Interviewer: The target is a polymerase beta nucleotidyltransferase domain-containing protein from Saganbacteria: MRSAMIADEKTIKNSIEFIKDKISPEKIYLFGSYAKGNPTAASDLDFLIIKTTTLPKHKRAWPLYSLDKSKKIGFPIGIDFIVYTPEEFNIQINEPNSLAGEVARTGKLLYERK

The starting binder is a nanobody: EVQLVESGGGLVQPGGSLRLSCAASGSTSSIKAKAWYRQAPGKGRELVAGITRYGSTPYADSVKGRFTISRDNAKNTLYLQMNSLRPEDTAVYYCAFGLRADFREGAFDYWGQGTLVTVSS

This is the structural model for those sequences.
Amino acid sequence: MRSAMIADEKTIKNSIEFIKDKISPEKIYLFGSYAKGNPTAASDLDFLIIKTTTLPKHKRAWPLYSLDKSKKIGFPIGIDFIVYTPEEFNIQINEPNSLAGEVARTGKLLYERK
Amino acid sequence: EVQLVESGGGLVQPGGSLRLSCAASGSTSSIKAKAWYRQAPGKGRELVAGITRYGSTPYADSVKGRFTISRDNAKNTLYLQMNSLRPEDTAVYYCAFGLRADFREGAFDYWGQGTLVTVSS
């Protein structure tokens, strides 16, 4: 049975630690309904992750999506992981209708590496 | 409500290629994850490849570098390009669409009937 619940603060914190453990990012932004404060039981958590990498965009989030049967993390809901490089984020932040622009306006910075 | 129909399966020699298609009908505006699964005889269903609405494409280790998932949103179609096929790839291949960004098998809401791929000399 699939869980239909709104993620609490502990789930968000655990998601941050999971992302840090798997890909060692520079920054993590929350965006979407959770960042705007209007999530429903059907909402996914949405993270924009800033990571210096040479990987192409479609491979960057691979370690974060479980493809094995032993899924070890206690996430009760779906999570979108989107990974940009710092350069991509900075270029796109001023583009109308870009994801980076949306995150800059309505997202929440939840983690930044010193 | 979404209906999914796979096509493109068939008999192919080892080393060959096939392209699977998954035609979706109905309203797909709420779909956040799309995937290909496969099931070999006597085994459980396993994730082969996925694609999120933002374009991330995780692959199972056994198919990395050989299979490519893609989509054509205008045609409401999901594809799986399968190259360098091996006998171990023999399975019924299913497409699945989900309302959540989640690739666990139980998280998918809509499934096709499957298309058989046989890799044999």

Where do they meet?

Designer: Every structure and binding effect here is computed, not measured. Numbering runs sequentially along each chain. The target's acidic D44, D46 and D80 form salt bridges with binder K32 in CDR1 and R53 in CDR2. Binder Y54 lies against the target's hydrophobic F31, I82 and L99. Other CDR2 residues and CDR3's F103 cover helical target residues W62 and Y65, while CDR3 also reaches the target's loops.

Interviewer: Could T57I+Y59V+R100Q+D102G weaken the interaction?

Designer: Yes, the predicted loss is large. Originally, binder T57 pairs backbones with target H58, Y59 rests on target W62, R100 hydrogen-bonds to target A41, and D102 grazes target G78. This candidate has no reliable pose, and no single mutation can be blamed. The starting design remains our template, the best so far.

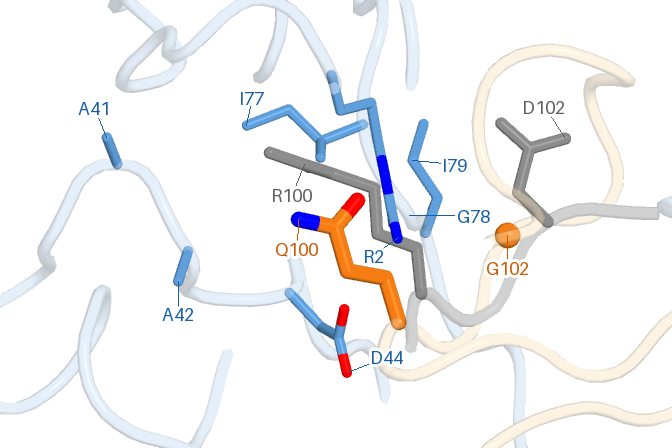
R100Q+D102G near target R2, A41 and G78, with old side chains gray, new ones orange and target residues blue. Here and below, any dashes link polar atoms that lie close in one sampled model; only those that persist from model to model count as bonds in the text.

Interviewer: Y59L would impair recognition of the target. True?

Designer: Not true; predicted recognition improves. Like tyrosine, leucine at this CDR2 position leans on target W62, and binder A101 gains packing against target D44. The smaller hydrophobic side chain may settle more easily in this loop. Y59L enters the template.

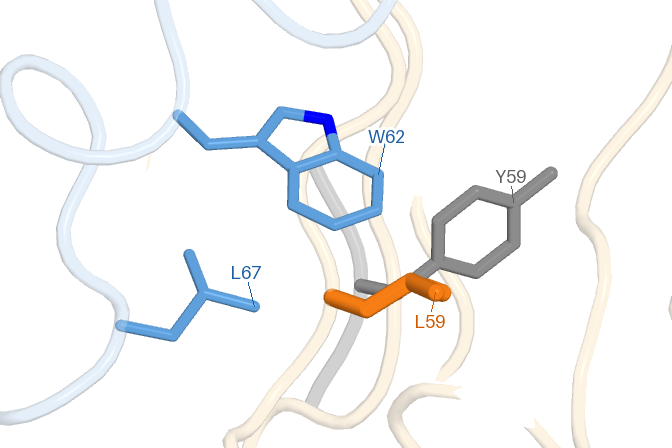
Y59L beside target W62 and L67.

Interviewer: Say whether R100K+D109S raises binding.

Designer: It doesn't; it lowers predicted binding. In the template's CDR3, R100 forms a salt bridge with target D44 and hydrogen-bonds to the target backbone at S3, A41 and S43. Lysine keeps the charge but hardly makes contact, perhaps because it lacks arginine's spread of hydrogen-bond donors. Serine also forfeits D109's salt bridge with target R2.

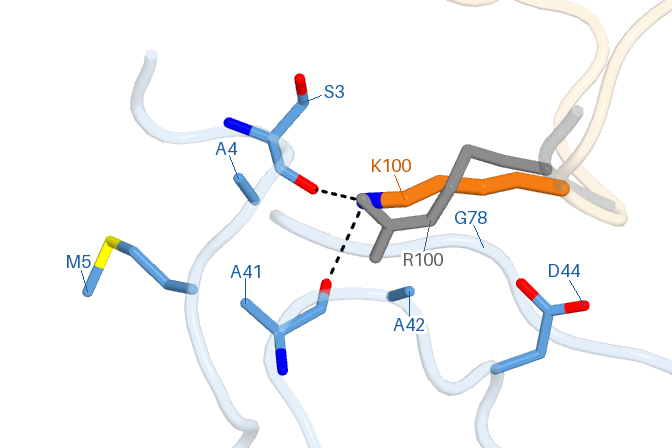
R100K near target S3, A41 and D44.

Interviewer: How would A101Y change engagement with the target?

Designer: It greatly weakens modelled engagement, leaving no trustworthy pose. CDR3's A101 hydrogen-bonds through its backbone to target D44 and I79 and sits against D80. Such a close approach probably leaves no room for a ring.

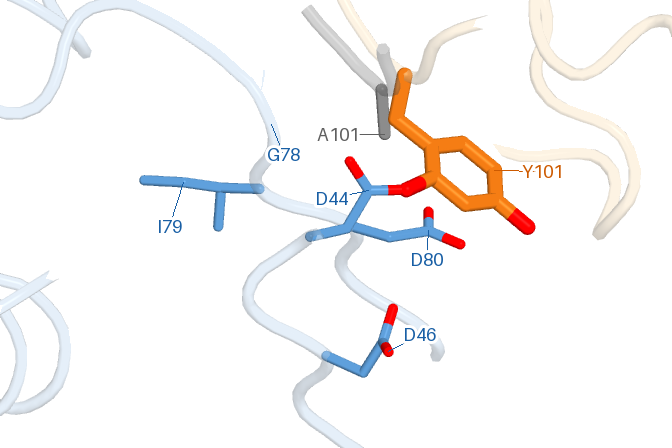
A101Y among target D44, I79 and D80.

Interviewer: Could T57E+P58G+L59Y+R104G weaken the interaction?

Designer: Unlikely; it is predicted to stay similar. Binder E57 keeps the backbone bond to target H58. Positions 58 and 59 loosen on target W62, and position 104 releases target P76. A new salt bridge from binder D102 to target K69 may compensate. The template stands.

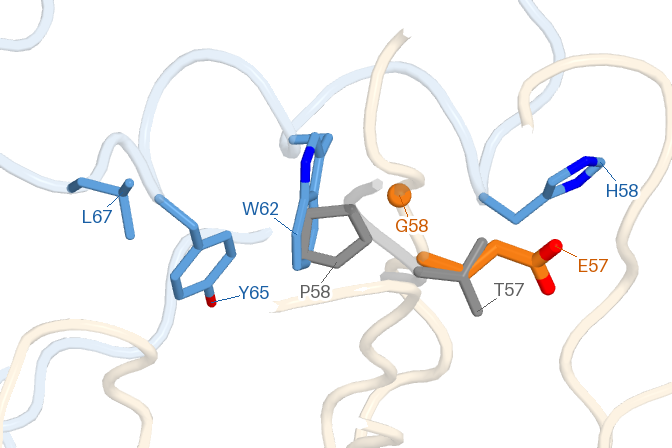
T57E+P58G beside target H58, W62 and Y65.

Interviewer: L59Y+D102N+E105P would impair recognition. True?

Designer: True, according to the prediction. Binder N102 gains hydrogen bonds to the target backbone at P76 and I77, but Y59 only skims target W62, and packing on target L67 is lost. Position 105 has no lasting contact either way, though proline could constrain CDR3.

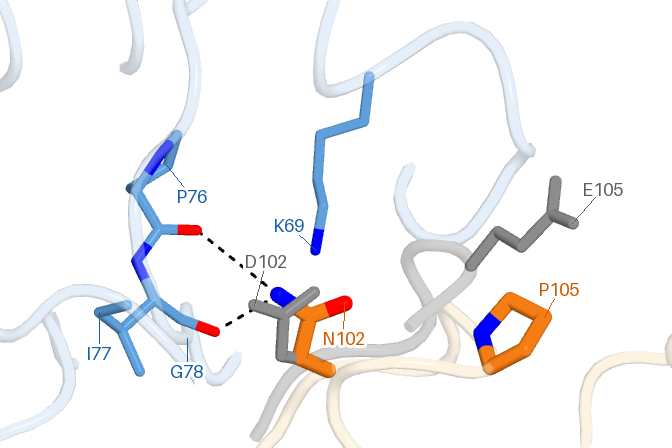
D102N+E105P near target P76, I77 and G78.

Interviewer: Say whether K32R+T57E+P58G+D102T raises binding.

Designer: It does, in the model. Binder K32 paired only with target D44, whereas arginine's broad charged group spans D44, D46 and D80. Binder E57 still bonds to target H58, G58 and T102 make only light contact, and F103 gains target W62 as L59 and K64 slip from it. Arginine is a plausible contributor, but its effect is not isolated. All four mutations join the template.

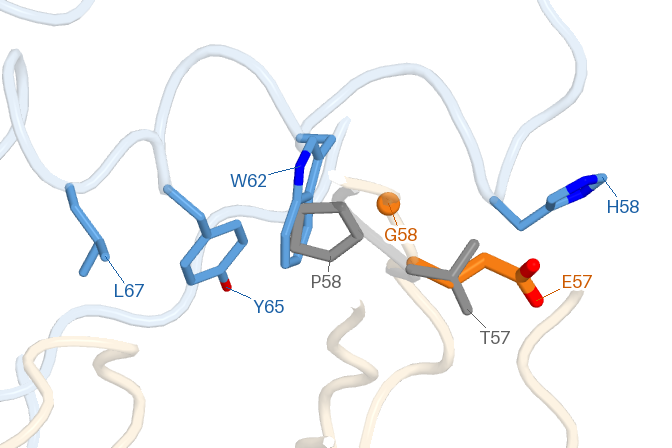
T57E+P58G near target H58, W62 and L67.

Interviewer: How would reverting with G58P change engagement?

Designer: It weakens predicted engagement. Proline regains packing against target W62 and Y65, but binder F103 loses W62. Glycine may give the phenylalanine room, so more contact at one position need not help the whole interface.

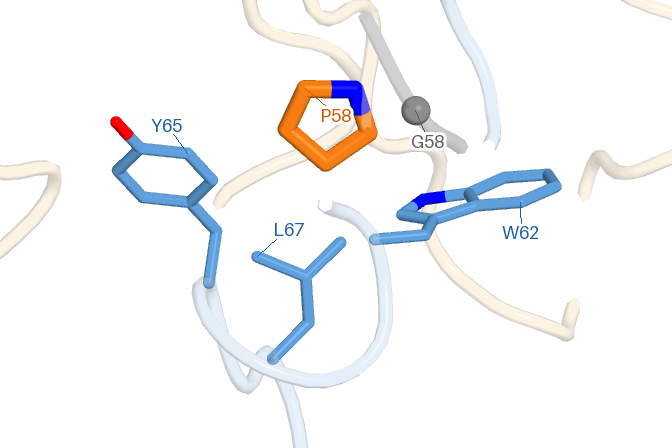
G58P beside target W62 and Y65.

Interviewer: Could G50Y+Y54H+S56A weaken the interaction?

Designer: Yes, a severe weakening is predicted, with no dependable pose. In the template's CDR2, G50 and S56 brush target W62, while Y54 lies on target D80 and I82. Crowding at 50 or a more polar ring at 54 might be responsible.

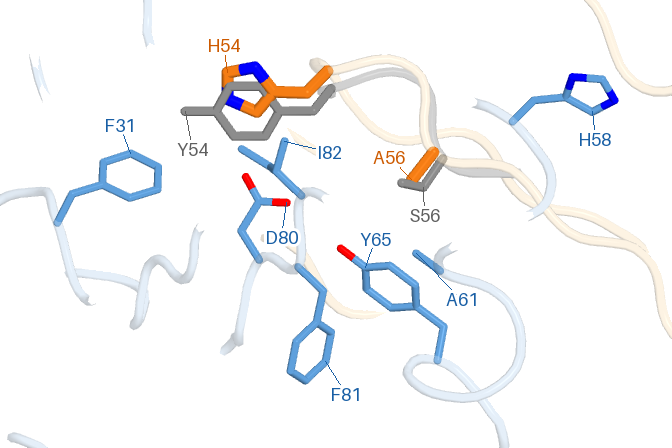
Y54H+S56A near target F31, Y65 and I82.

Interviewer: S56D+L59V would impair recognition. True?

Designer: True; computed recognition falls sharply, and the binder cannot be placed with confidence. Binder S56 sits near target A61, W62, Y65 and F81, largely nonpolar surroundings where burying a charge is probably costly. Valine, replacing L59 at the edge of target W62, may also contribute.

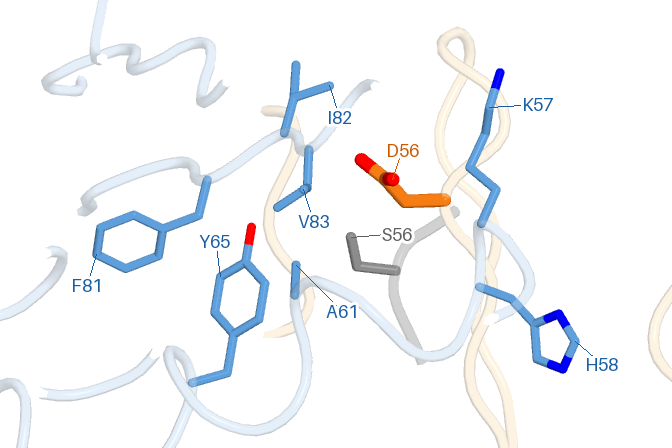
S56D among target A61, Y65 and F81.

Interviewer: Say whether F103L raises binding.

Designer: It doesn't; predicted binding drops steeply. Binder F103 spans target W62 and Y65, but leucine reaches only Y65. Elsewhere, CDR3 loses contacts with target R2, A41 and A42, suggesting that the aromatic ring helps position the whole loop.

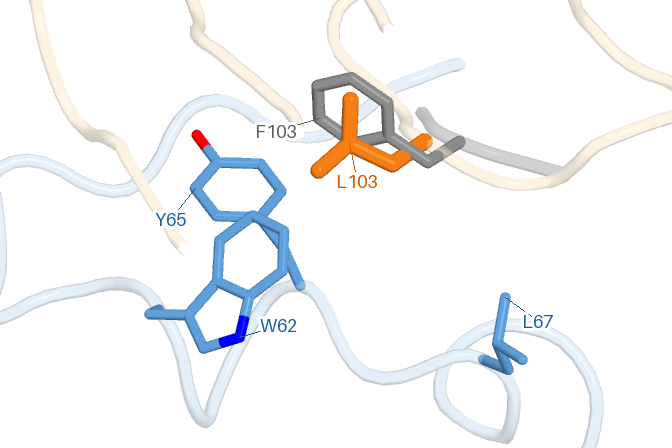
F103L beside target W62 and Y65.

Interviewer: How would G50S change engagement?

Designer: It is expected to weaken it greatly. Both residues merely graze target W62, so the contacts don't explain this. CDR2 may need glycine's small size or backbone freedom here.

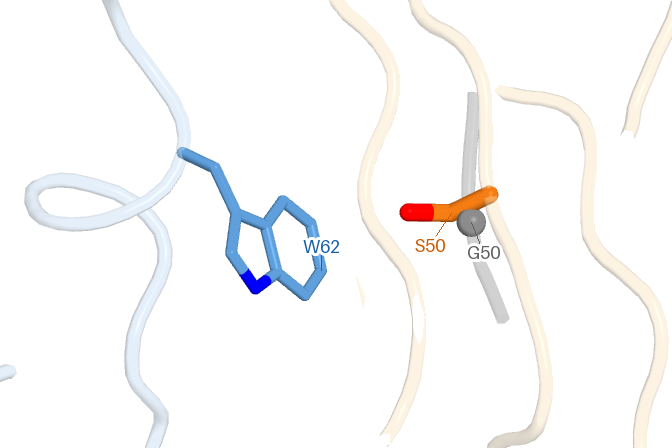
G50S near target W62.

Interviewer: Could R104G alone weaken the interaction?

Designer: Yes, that is the prediction. Binder R104 only brushes target L67, S70 and P76, but with glycine those contacts go, as does binder A101's packing on target I79. A floppier CDR3 is one possible reason.

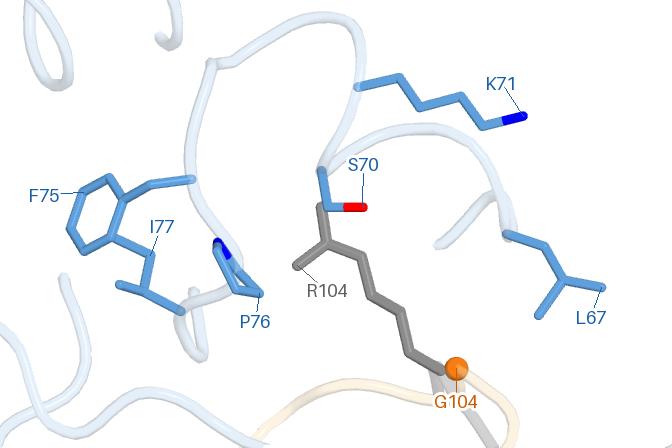
R104G near target L67, S70 and P76.

Interviewer: D109S alone would impair recognition. True?

Designer: Not true; modelled recognition stays about steady. The salt bridge to target R2 disappears, while binder A101 gains a hydrogen bond to target K69. That points to R100K as the trouble in the earlier pair, although the template differed. We keep D109.

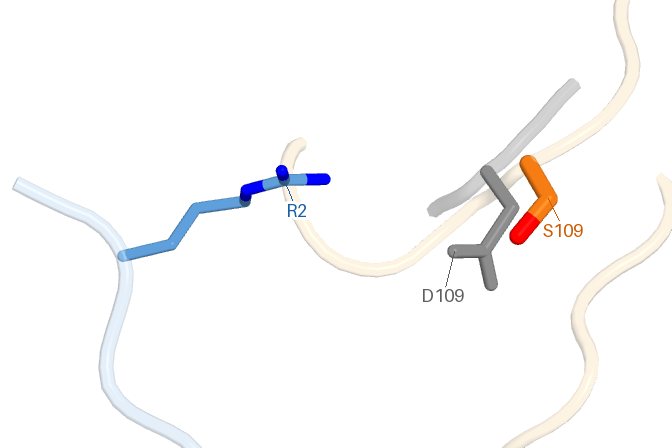
D109S beside target R2.

Interviewer: Say whether Y54F+S56E+G58R+R104Y raises binding.

Designer: It doesn't; predicted binding is far lower, with no convincing pose. Binder position 56 again brings a charge toward the target's aromatic residues, and arginine adds bulk at 58 near target W62. Either could hurt, but the four mutations can't be separated.

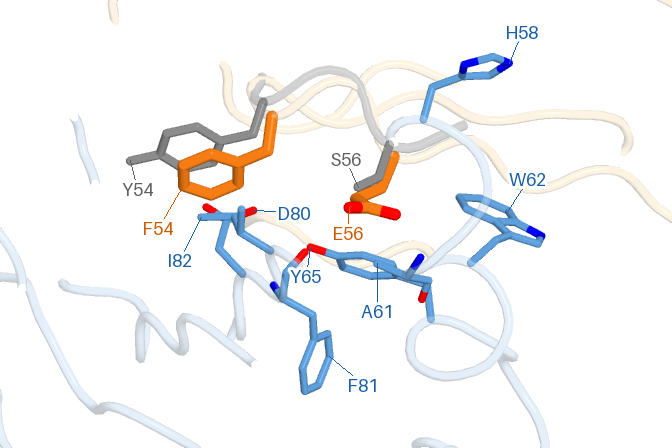
Y54F+S56E, laid onto the template's pose, near target W62, Y65 and I82.

Interviewer: How would Y54F+S56T change engagement?

Designer: It strengthens predicted engagement. Without the hydroxyl, binder F54 reaches target F31 and L99 as well as D80 and I82. Threonine adds a methyl group and nestles against target A61, W62 and Y65, which serine only skimmed. Binder R53 also regains salt bridges with target D46 and D80. Both mutations seem suited to these nonpolar surfaces, and they enter the template together.

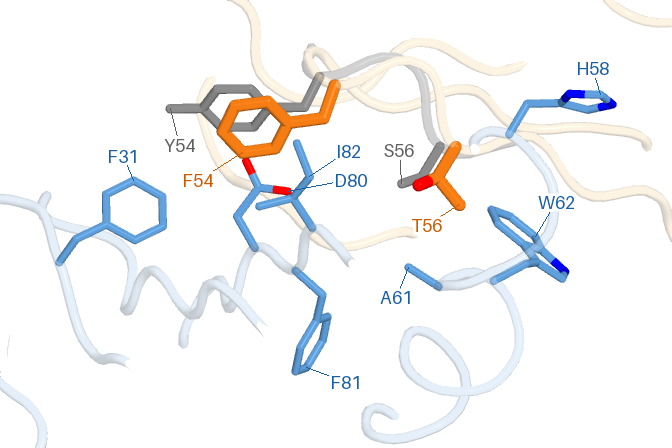
Y54F+S56T among target F31, A61, W62 and I82.

Interviewer: Could F54Y+E57T+L59A+R100G weaken the interaction?

Designer: Yes, it is computed to be weaker. Binder Y54 loses target F31 and L99, G100 gives up target A41 and A42, and R53's salt bridges vanish. That fits a preference for phenylalanine at 54 without proving it.

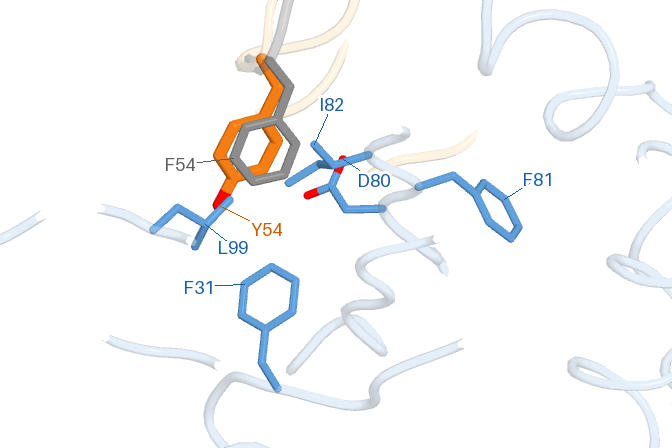
F54Y near target F31, I82 and L99.

Interviewer: L59Y+R100N+F108M would impair recognition. True?

Designer: Not true; recognition is predicted to improve. Binder R100 contacted target A41 and A42. The shorter, neutral asparagine hydrogen-bonds to target R2, D44 and the A42 backbone, and rests against I77. An amide both donates and accepts hydrogen bonds, which may suit these mixed charges. Binder Y59 hardly meets the target and M108 has no stable contact, though either could act indirectly. The template takes all three.

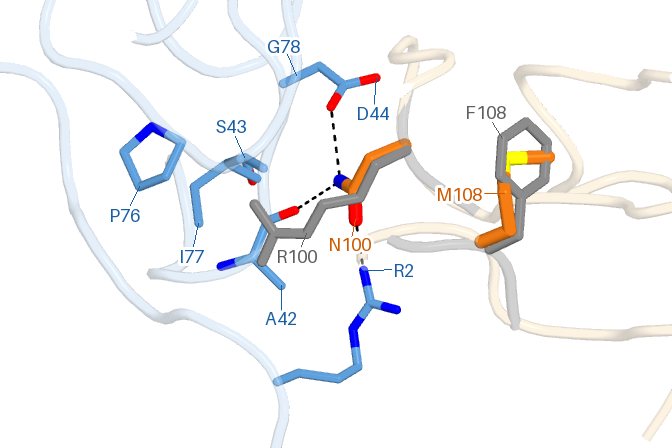
R100N+F108M near target R2, A42, D44 and I77.

Interviewer: Say whether F54M+E57D+F103Y+A107G raises binding.

Designer: It doesn't; expected binding falls heavily, and no reliable pose emerges. Methionine removes the ring facing target F31 and I82, while tyrosine adds a hydroxyl near target W62 and Y65. Either might disrupt packing, and the mutations beside target H58 and R2 could share the blame.

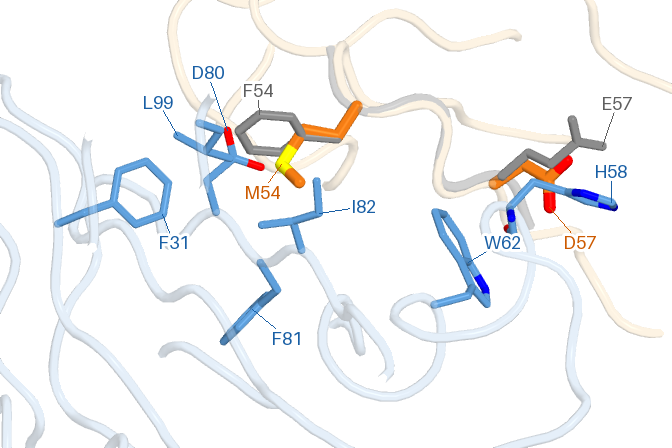
F54M+E57D, laid onto the template's pose, near target F31, H58 and I82.

Interviewer: Which candidate is best overall?

Designer: The one carrying K32R+Y54F+S56T+T57E+P58G+R100N+D102T+F108M, with position 59 back to tyrosine. It is predicted to bind far better than the start, with a confidently modelled interface: EVQLVESGGGLVQPGGSLRLSCAASGSTSSIRAKAWYRQAPGKGRELVAGITRFGTEGYADSVKGRFTISRDNAKNTLYLQMNSLRPEDTAVYYCAFGLNATFREGAMDYWGQGTLVTVSS

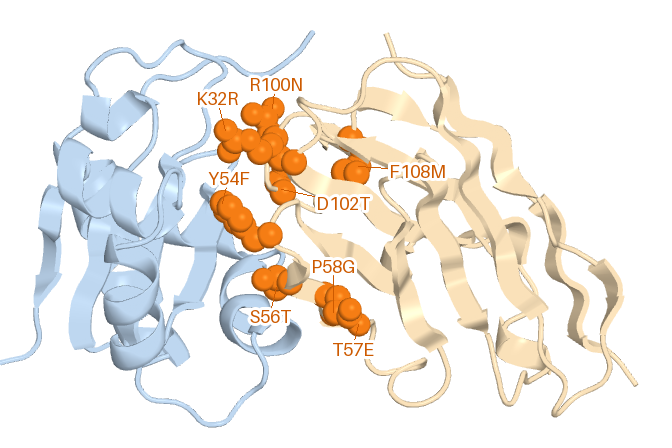
The whole final complex, with the target pale blue, the binder pale orange and side chains that differ from the start as orange spheres.

Interviewer: What does this target want from a binder?

Designer: The predictions favor arginines at binder positions 32 and 53, facing target D44, D46 and D80. They favor phenylalanine at 54 for the target's F31, I82 and L99 patch, and phenylalanine at 103 with a small, neutral threonine at 56 for target W62 and Y65. Backbone hydrogen bonds from binder 57 and 101 hold the loops to the target, and an amide at 100 suits target R2 and D44. In this setting, they favor keeping glycine at 50 and 58 and arginine at 104, and avoiding bulk at 101, leucine at 103 and, less certainly, negative charge at 56.